User: My target is the ribonuclease VapC. What is the site like, and how does my 80-residue minibinder sit on it?

Target: MFLLDTSIWLEMLLAQERADEAERLLRQIEPSRGFMSQFTLYSLGIILFRFQRHDAFLRLIEDVFRSGFGLVKLDVEDMPTVVEAARAFRLDFDDAYQYVAAEKHGLILVSFDADFDRTPRGRRTPAQVLAALAAGGS

Starting binder: MTVEERKREIQDKIFILEGEKNRLQQQIEDIMDEAEEMQAEGELTEEKKDEFMRKAGRVYRAKKFTKGLIEQLEKELDAL

Advisor: The site is mostly helical. The target presents hydrophobic L10, L14 and F51, basic R50, R53, R90 and R118, and an acidic patch that includes D113 and D115. The binder's first helix lies against target R50, F51 and Q52, while its second runs from F51 past the leucines to the acidic patch. All structures and binding effects here are computed by a predictive model, not measured.

Each round compares one swap in the binder with the template, meaning the best design so far.

User: What does K64->M do?

Advisor: It is predicted to boost binding greatly. On the second helix, K64 forms a salt bridge with target E11, whereas methionine rests against target D113. Other binder residues gain contacts too: M53 with target R53, Y60 with target S7, and K67 with target D115. An uncharged side chain may let the whole helix settle closer. M64 enters the template.

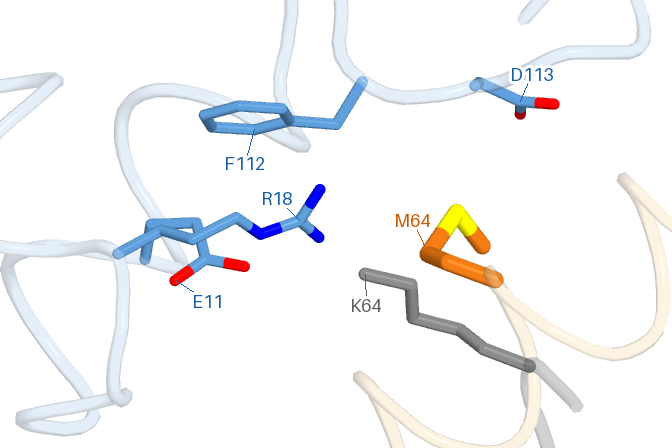
K64->M, with the old side chain in gray, the new one in orange, and target E11, R18, F112 and D113 in blue. Only one of the repeated predictions is pictured each time, with dashes for its possible hydrogen bonds; the discussion ignores those that don't recur across predictions.

User: And M32->L, on the first helix?

Advisor: It ranks about the same, so the template keeps M32. Leucine touches target R50 and F51 just as methionine does, although binder A56 loses contact with F51. Either hydrophobic side chain seems able to cover this spot.

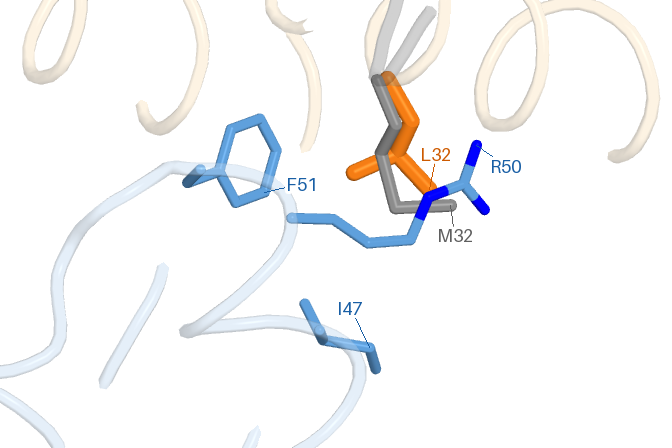
M32->L beside target I47, R50 and F51.

User: How does R54->A fare?

Advisor: The swap is predicted to be tolerated, without a gain, and is not kept. R54, on the second helix, only grazes target L14 and A15, and alanine just brushes L14. Binder E71 picks up a contact with target D117, but the long arginine appears to contribute little to the interface.

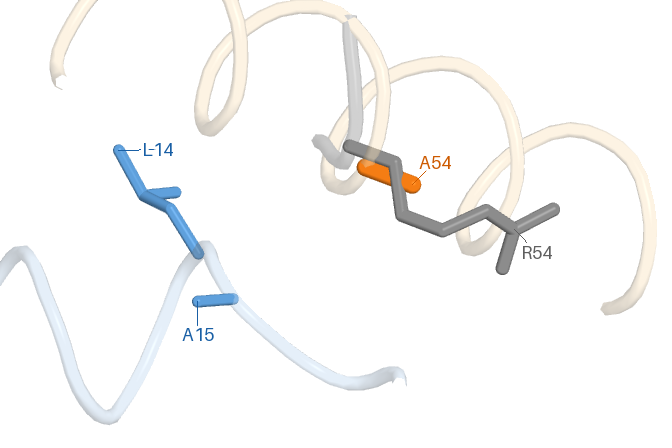
R54->A near target L14 and A15.

User: What about A35->V?

Advisor: It comes out level in the prediction, leaving the template as it is. Both side chains reach target F51 from the first helix. Farther off, binder E71 shifts from target A114 and D115 toward D117, and binder K67 fits less closely against D115. The extra bulk brings no evident benefit.

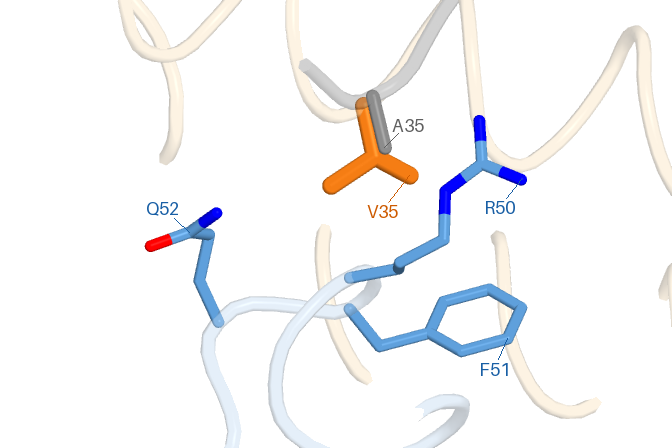
A35->V with target R50, F51 and Q52.

User: What happens with M53->F?

Advisor: It ranks lower, and M53 stays. From the second helix, methionine lies against target L14, F51 and R53. Phenylalanine keeps L14 and F51 and reaches target L13 and L48, but lets go of R53. Binder Y60, M64 and K67 also lose close contacts with target S7, D113 and D115, respectively. The rigid ring may find room only by displacing the rest of the helix.

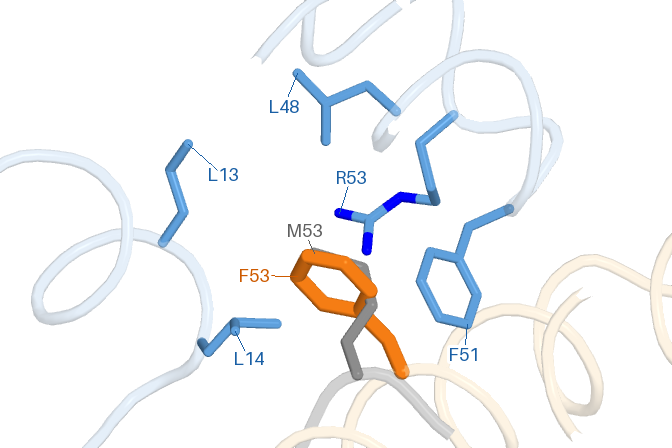
M53->F among target L13, L14, L48, F51 and R53.

User: How does Q39->H compare?

Advisor: It comes out ahead in the prediction, and H39 joins M64 in the template. This first-helix position leans on target Q52 both before and after the swap. The flat ring might fit there more snugly, but the contacts themselves do not explain the gain.

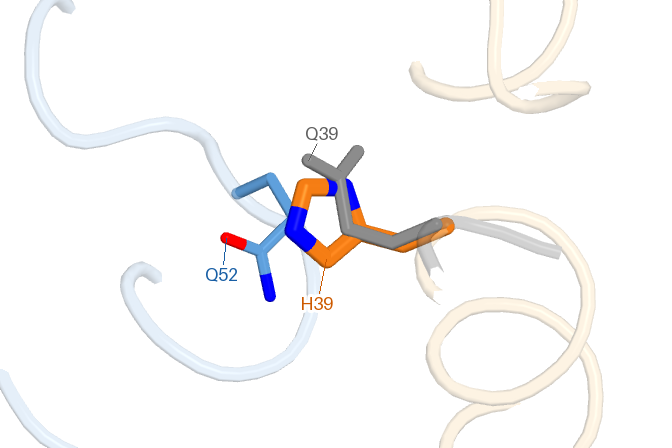
Q39->H next to target Q52.

User: What is the effect of R61->N?

Advisor: Predicted binding is essentially unchanged. R61, on the second helix, skims target E11, while asparagine makes a hydrogen bond to target R18. A new polar bond often just replaces bonds to water, which may be why this one adds nothing. The template retains R61.

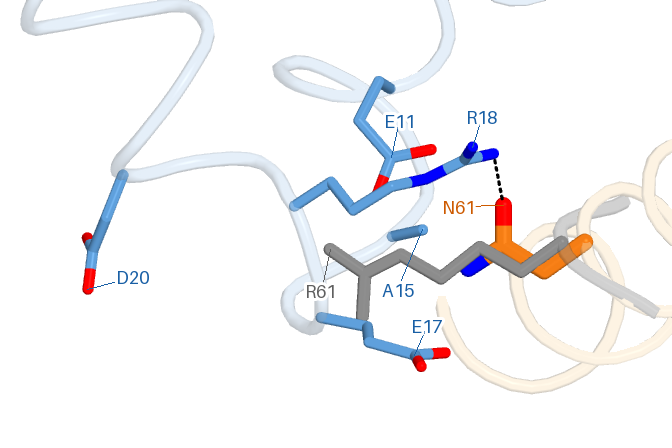
R61->N with target E11, A15, E17, R18 and D20.

User: And M53->Y?

Advisor: This is predicted to destabilize the complex severely, so methionine remains. M53 nestles against target L14, F51 and R53, but the tyrosine variant cannot be placed reliably enough to describe its contacts. Taken with phenylalanine, it suggests that aromatic rings fit poorly here, and a hydroxyl among hydrophobic neighbors could add to the cost.

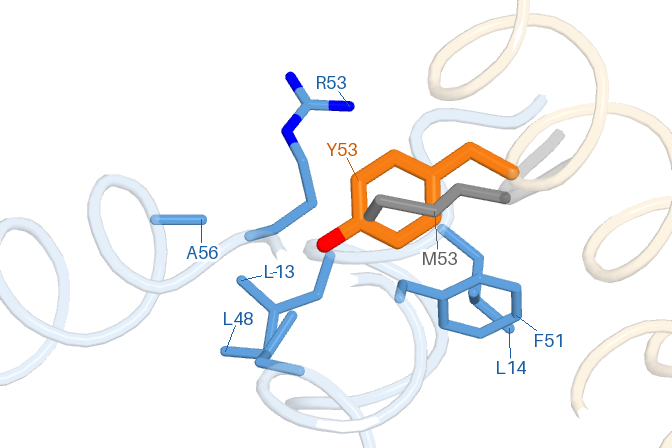
M53->Y with target L13, L14, L48, F51 and R53.

User: Where does E71->W rank?

Advisor: About level with the template, and it is not carried forward. E71, on the second helix, has mixed surroundings: it forms a salt bridge with target R118 but sits near the like charge of target D115. Tryptophan gives up both interactions and lies against target D117 and R118, while binder E74 gains a salt bridge to R118. The gains and losses may cancel.

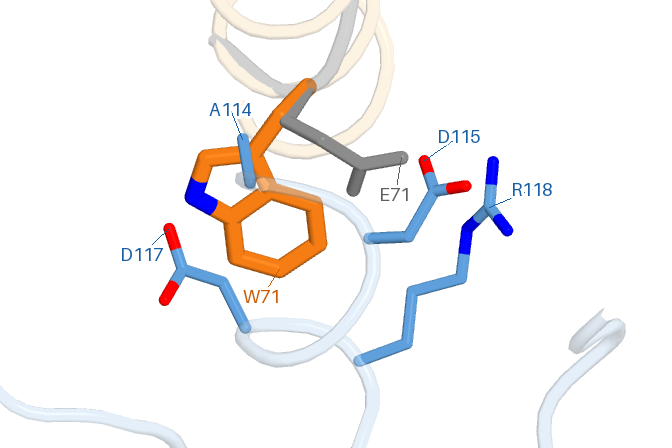
E71->W beside target A114, D115, D117 and R118.

User: What does K67->H do?

Advisor: It is predicted to diminish binding sharply. K67 extends from the second helix to form salt bridges with target D113 and D115. Histidine touches and hydrogen bonds to D115, but the bridges vanish. Among other shifts, binder M53 loses target L14 and binder Y60 loses target S7. Being shorter and mostly neutral, histidine probably cannot answer the acidic patch as lysine does. K67 stays.

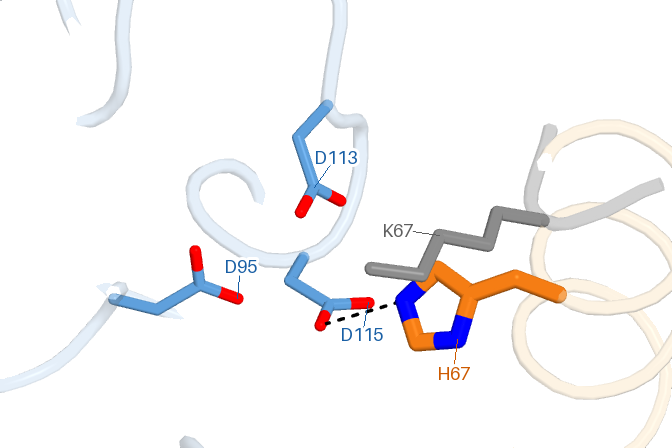
K67->H facing target D95, D113 and D115.

User: How about M32->Q?

Advisor: It comes out behind in the prediction and is dropped. Glutamine keeps methionine's contacts with target R50 and F51 and even adds a hydrogen bond to R50. Since leucine is tolerated here, the likely preference is for a nonpolar surface beside F51, where the new bond may not repay the cost of partly burying an amide.

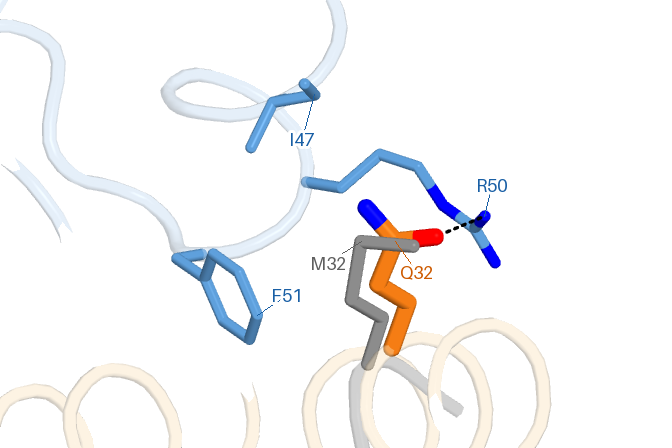
M32->Q beside target I47, R50 and F51.

User: What comes of M1->Q?

Advisor: The ranking hardly moves, and the template keeps M1. This position is in the loop at the binder's very beginning, where neither side chain makes lasting contact with the target.

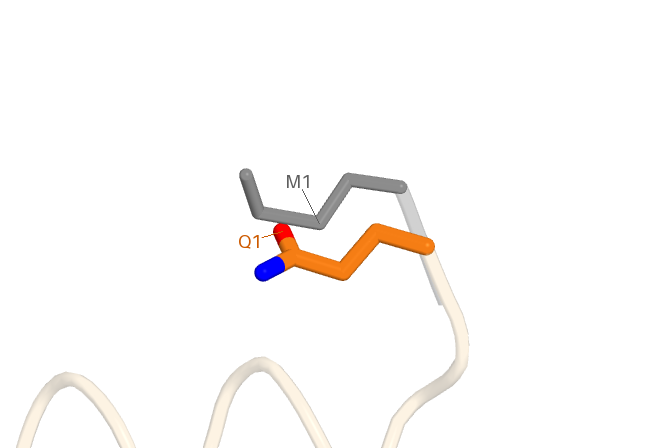
M1->Q, with no target residue near enough to draw.

User: And Y60->K?

Advisor: That swap is predicted to be highly damaging and is set aside. Y60, on the second helix, covers target S7 and L10, whereas lysine reaches only L10. Elsewhere, binder E46 gains a salt bridge and a backbone hydrogen bond with target R53, while binder K49 comes close to that arginine's like charge. A slender, charged chain is probably a poor substitute for a broad ring on this surface.

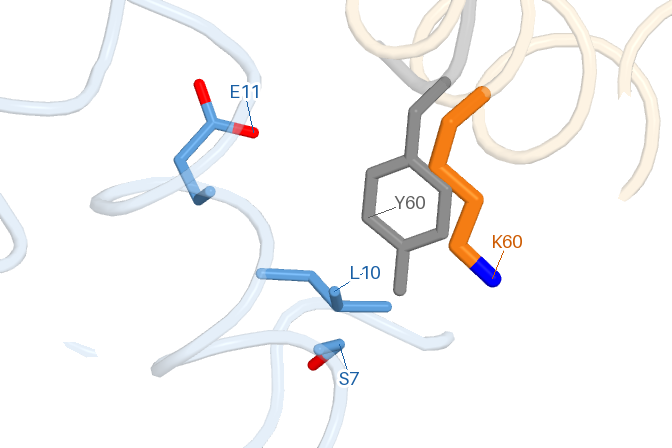
Y60->K near target S7, L10 and E11.

User: What about Y60->F?

Advisor: It ranks alongside the template, which keeps Y60. Phenylalanine preserves the contacts with target S7 and L10, and binder M32 additionally touches target I47. Set against the lysine result, this suggests that the ring matters and the hydroxyl is dispensable.

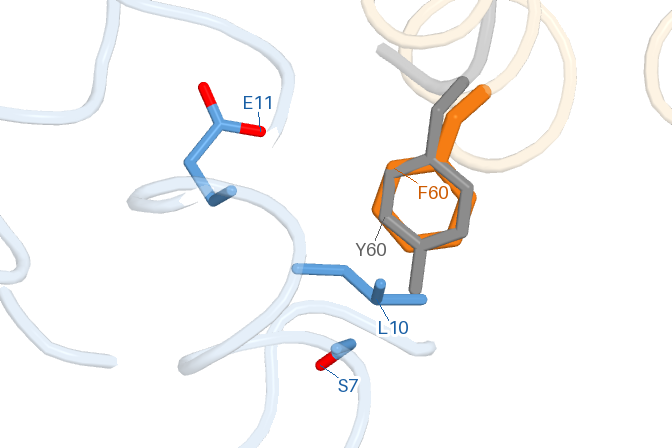
Y60->F near target S7, L10 and E11.

User: How does E71->V fare?

Advisor: It is predicted to stabilize the complex, so V71 joins M64 and H39 in the template. Valine gives up glutamate's salt bridge to target R118, escapes the like charge of target D115, and tucks against target A114. Binder E74 takes over the pairing with R118. Tryptophan also removes the charge and allows that pairing, yet brings no gain, so valine's compact fit probably matters as well.

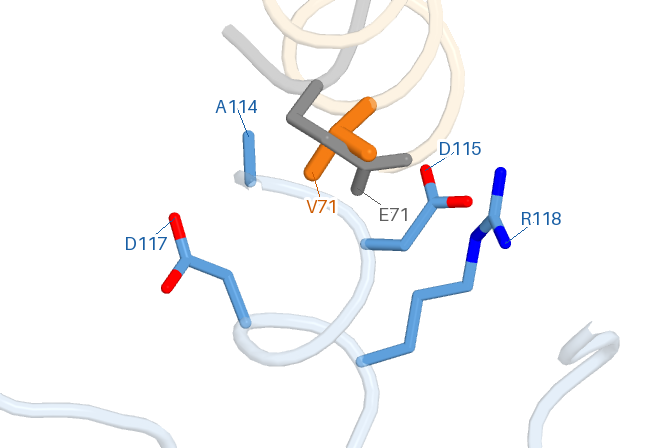
E71->V beside target A114, D115, D117 and R118.

User: What happens with V71->D?

Advisor: It ranks far lower, and valine stays. Aspartate trades the contact with target A114 for a salt bridge to target R118, bringing its negative charge near target D113 and D115. Binder Y60, M64 and K67 lose close contacts, although binder D78 gains a bridge to target R90. Repulsion from the acidic patch plausibly outweighs the new pairings.

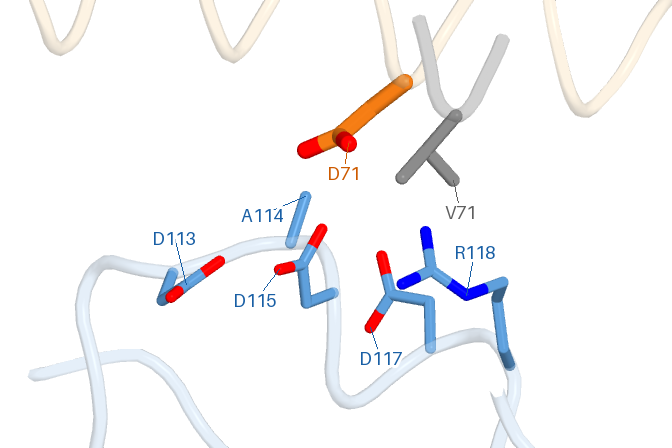
V71->D among target D113, A114, D115, D117 and R118.

User: And E74->K?

Advisor: The swap is predicted to diminish binding, so E74 is retained. On the second helix, this glutamate forms salt bridges with target R90 and R118. Lysine puts a positive charge beside the same arginines, presumably turning attraction into repulsion.

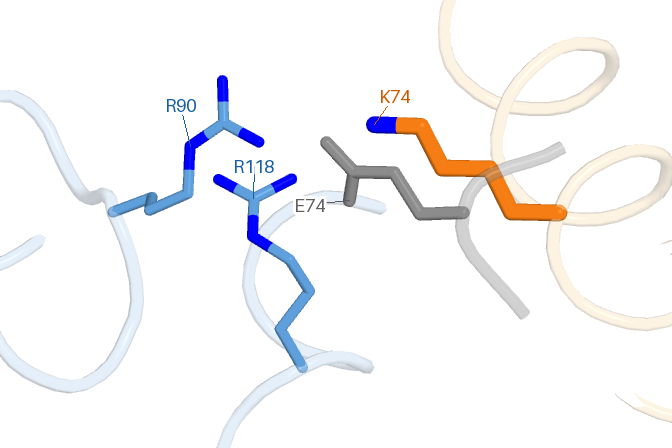
E74->K facing target R90 and R118.

User: What does E36->G do?

Advisor: It is predicted to be tolerated, with no advantage, and the template is unchanged. E36, on the first helix, lies along target R50 and forms a salt bridge with it, while glycine scarcely reaches it. Binder E29 and D33 also pair with R50, which may make this bridge redundant.

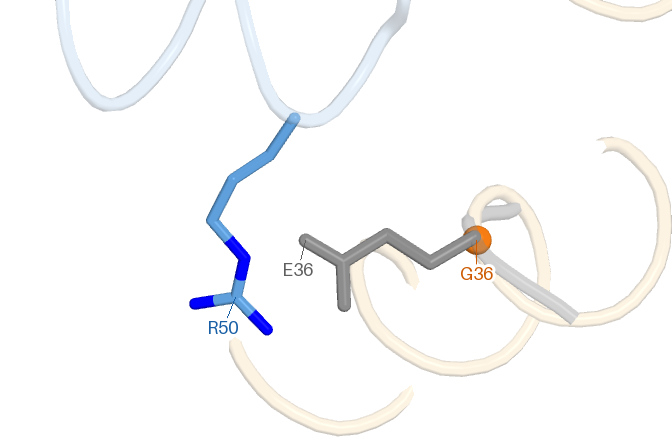
E36->G next to target R50.

User: Which design is best overall?

Advisor: The one carrying K64->M, Q39->H and E71->V. It ranks far higher than the start, and its interface is predicted with confidence.

Final binder: MTVEERKREIQDKIFILEGEKNRLQQQIEDIMDEAEEMHAEGELTEEKKDEFMRKAGRVYRAKMFTKGLIVQLEKELDAL

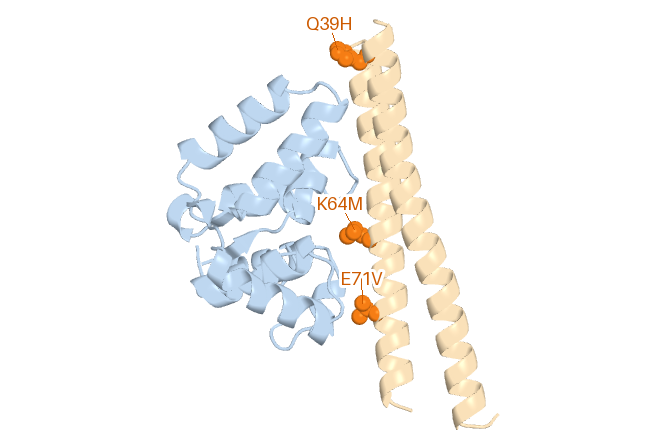
The whole final complex, with the target in pale blue, the binder in pale orange, and the side chains that differ from the start as orange spheres.

User: So what does this target want from a binder?

Advisor: The predictions favor well-fitted, largely nonpolar side chains along the binder's second helix: flexible methionine at 53 against target L14, F51 and R53, an aromatic ring at 60 over target S7 and L10, methionine at 64 by target D113, and compact valine at 71 against target A114. They also favor matched charges, with lysine at 67, which bridges target D95, D113 and D115 in the final design, and glutamate at 74 for target R90 and R118.

On the first helix, they favor methionine or leucine at 32 against target R50 and F51, and histidine over glutamine at 39 beside target Q52. Binder positions 1, 35, 36, 54 and 61 each tolerate the one swap tried.

The choices predicted to weaken binding, and so to avoid, are aromatic rings at 53, polar glutamine at 32, lysine at 60, 64 or 74, histidine in place of the positive charge at 67, and an acid at 71 next to the target's own acids.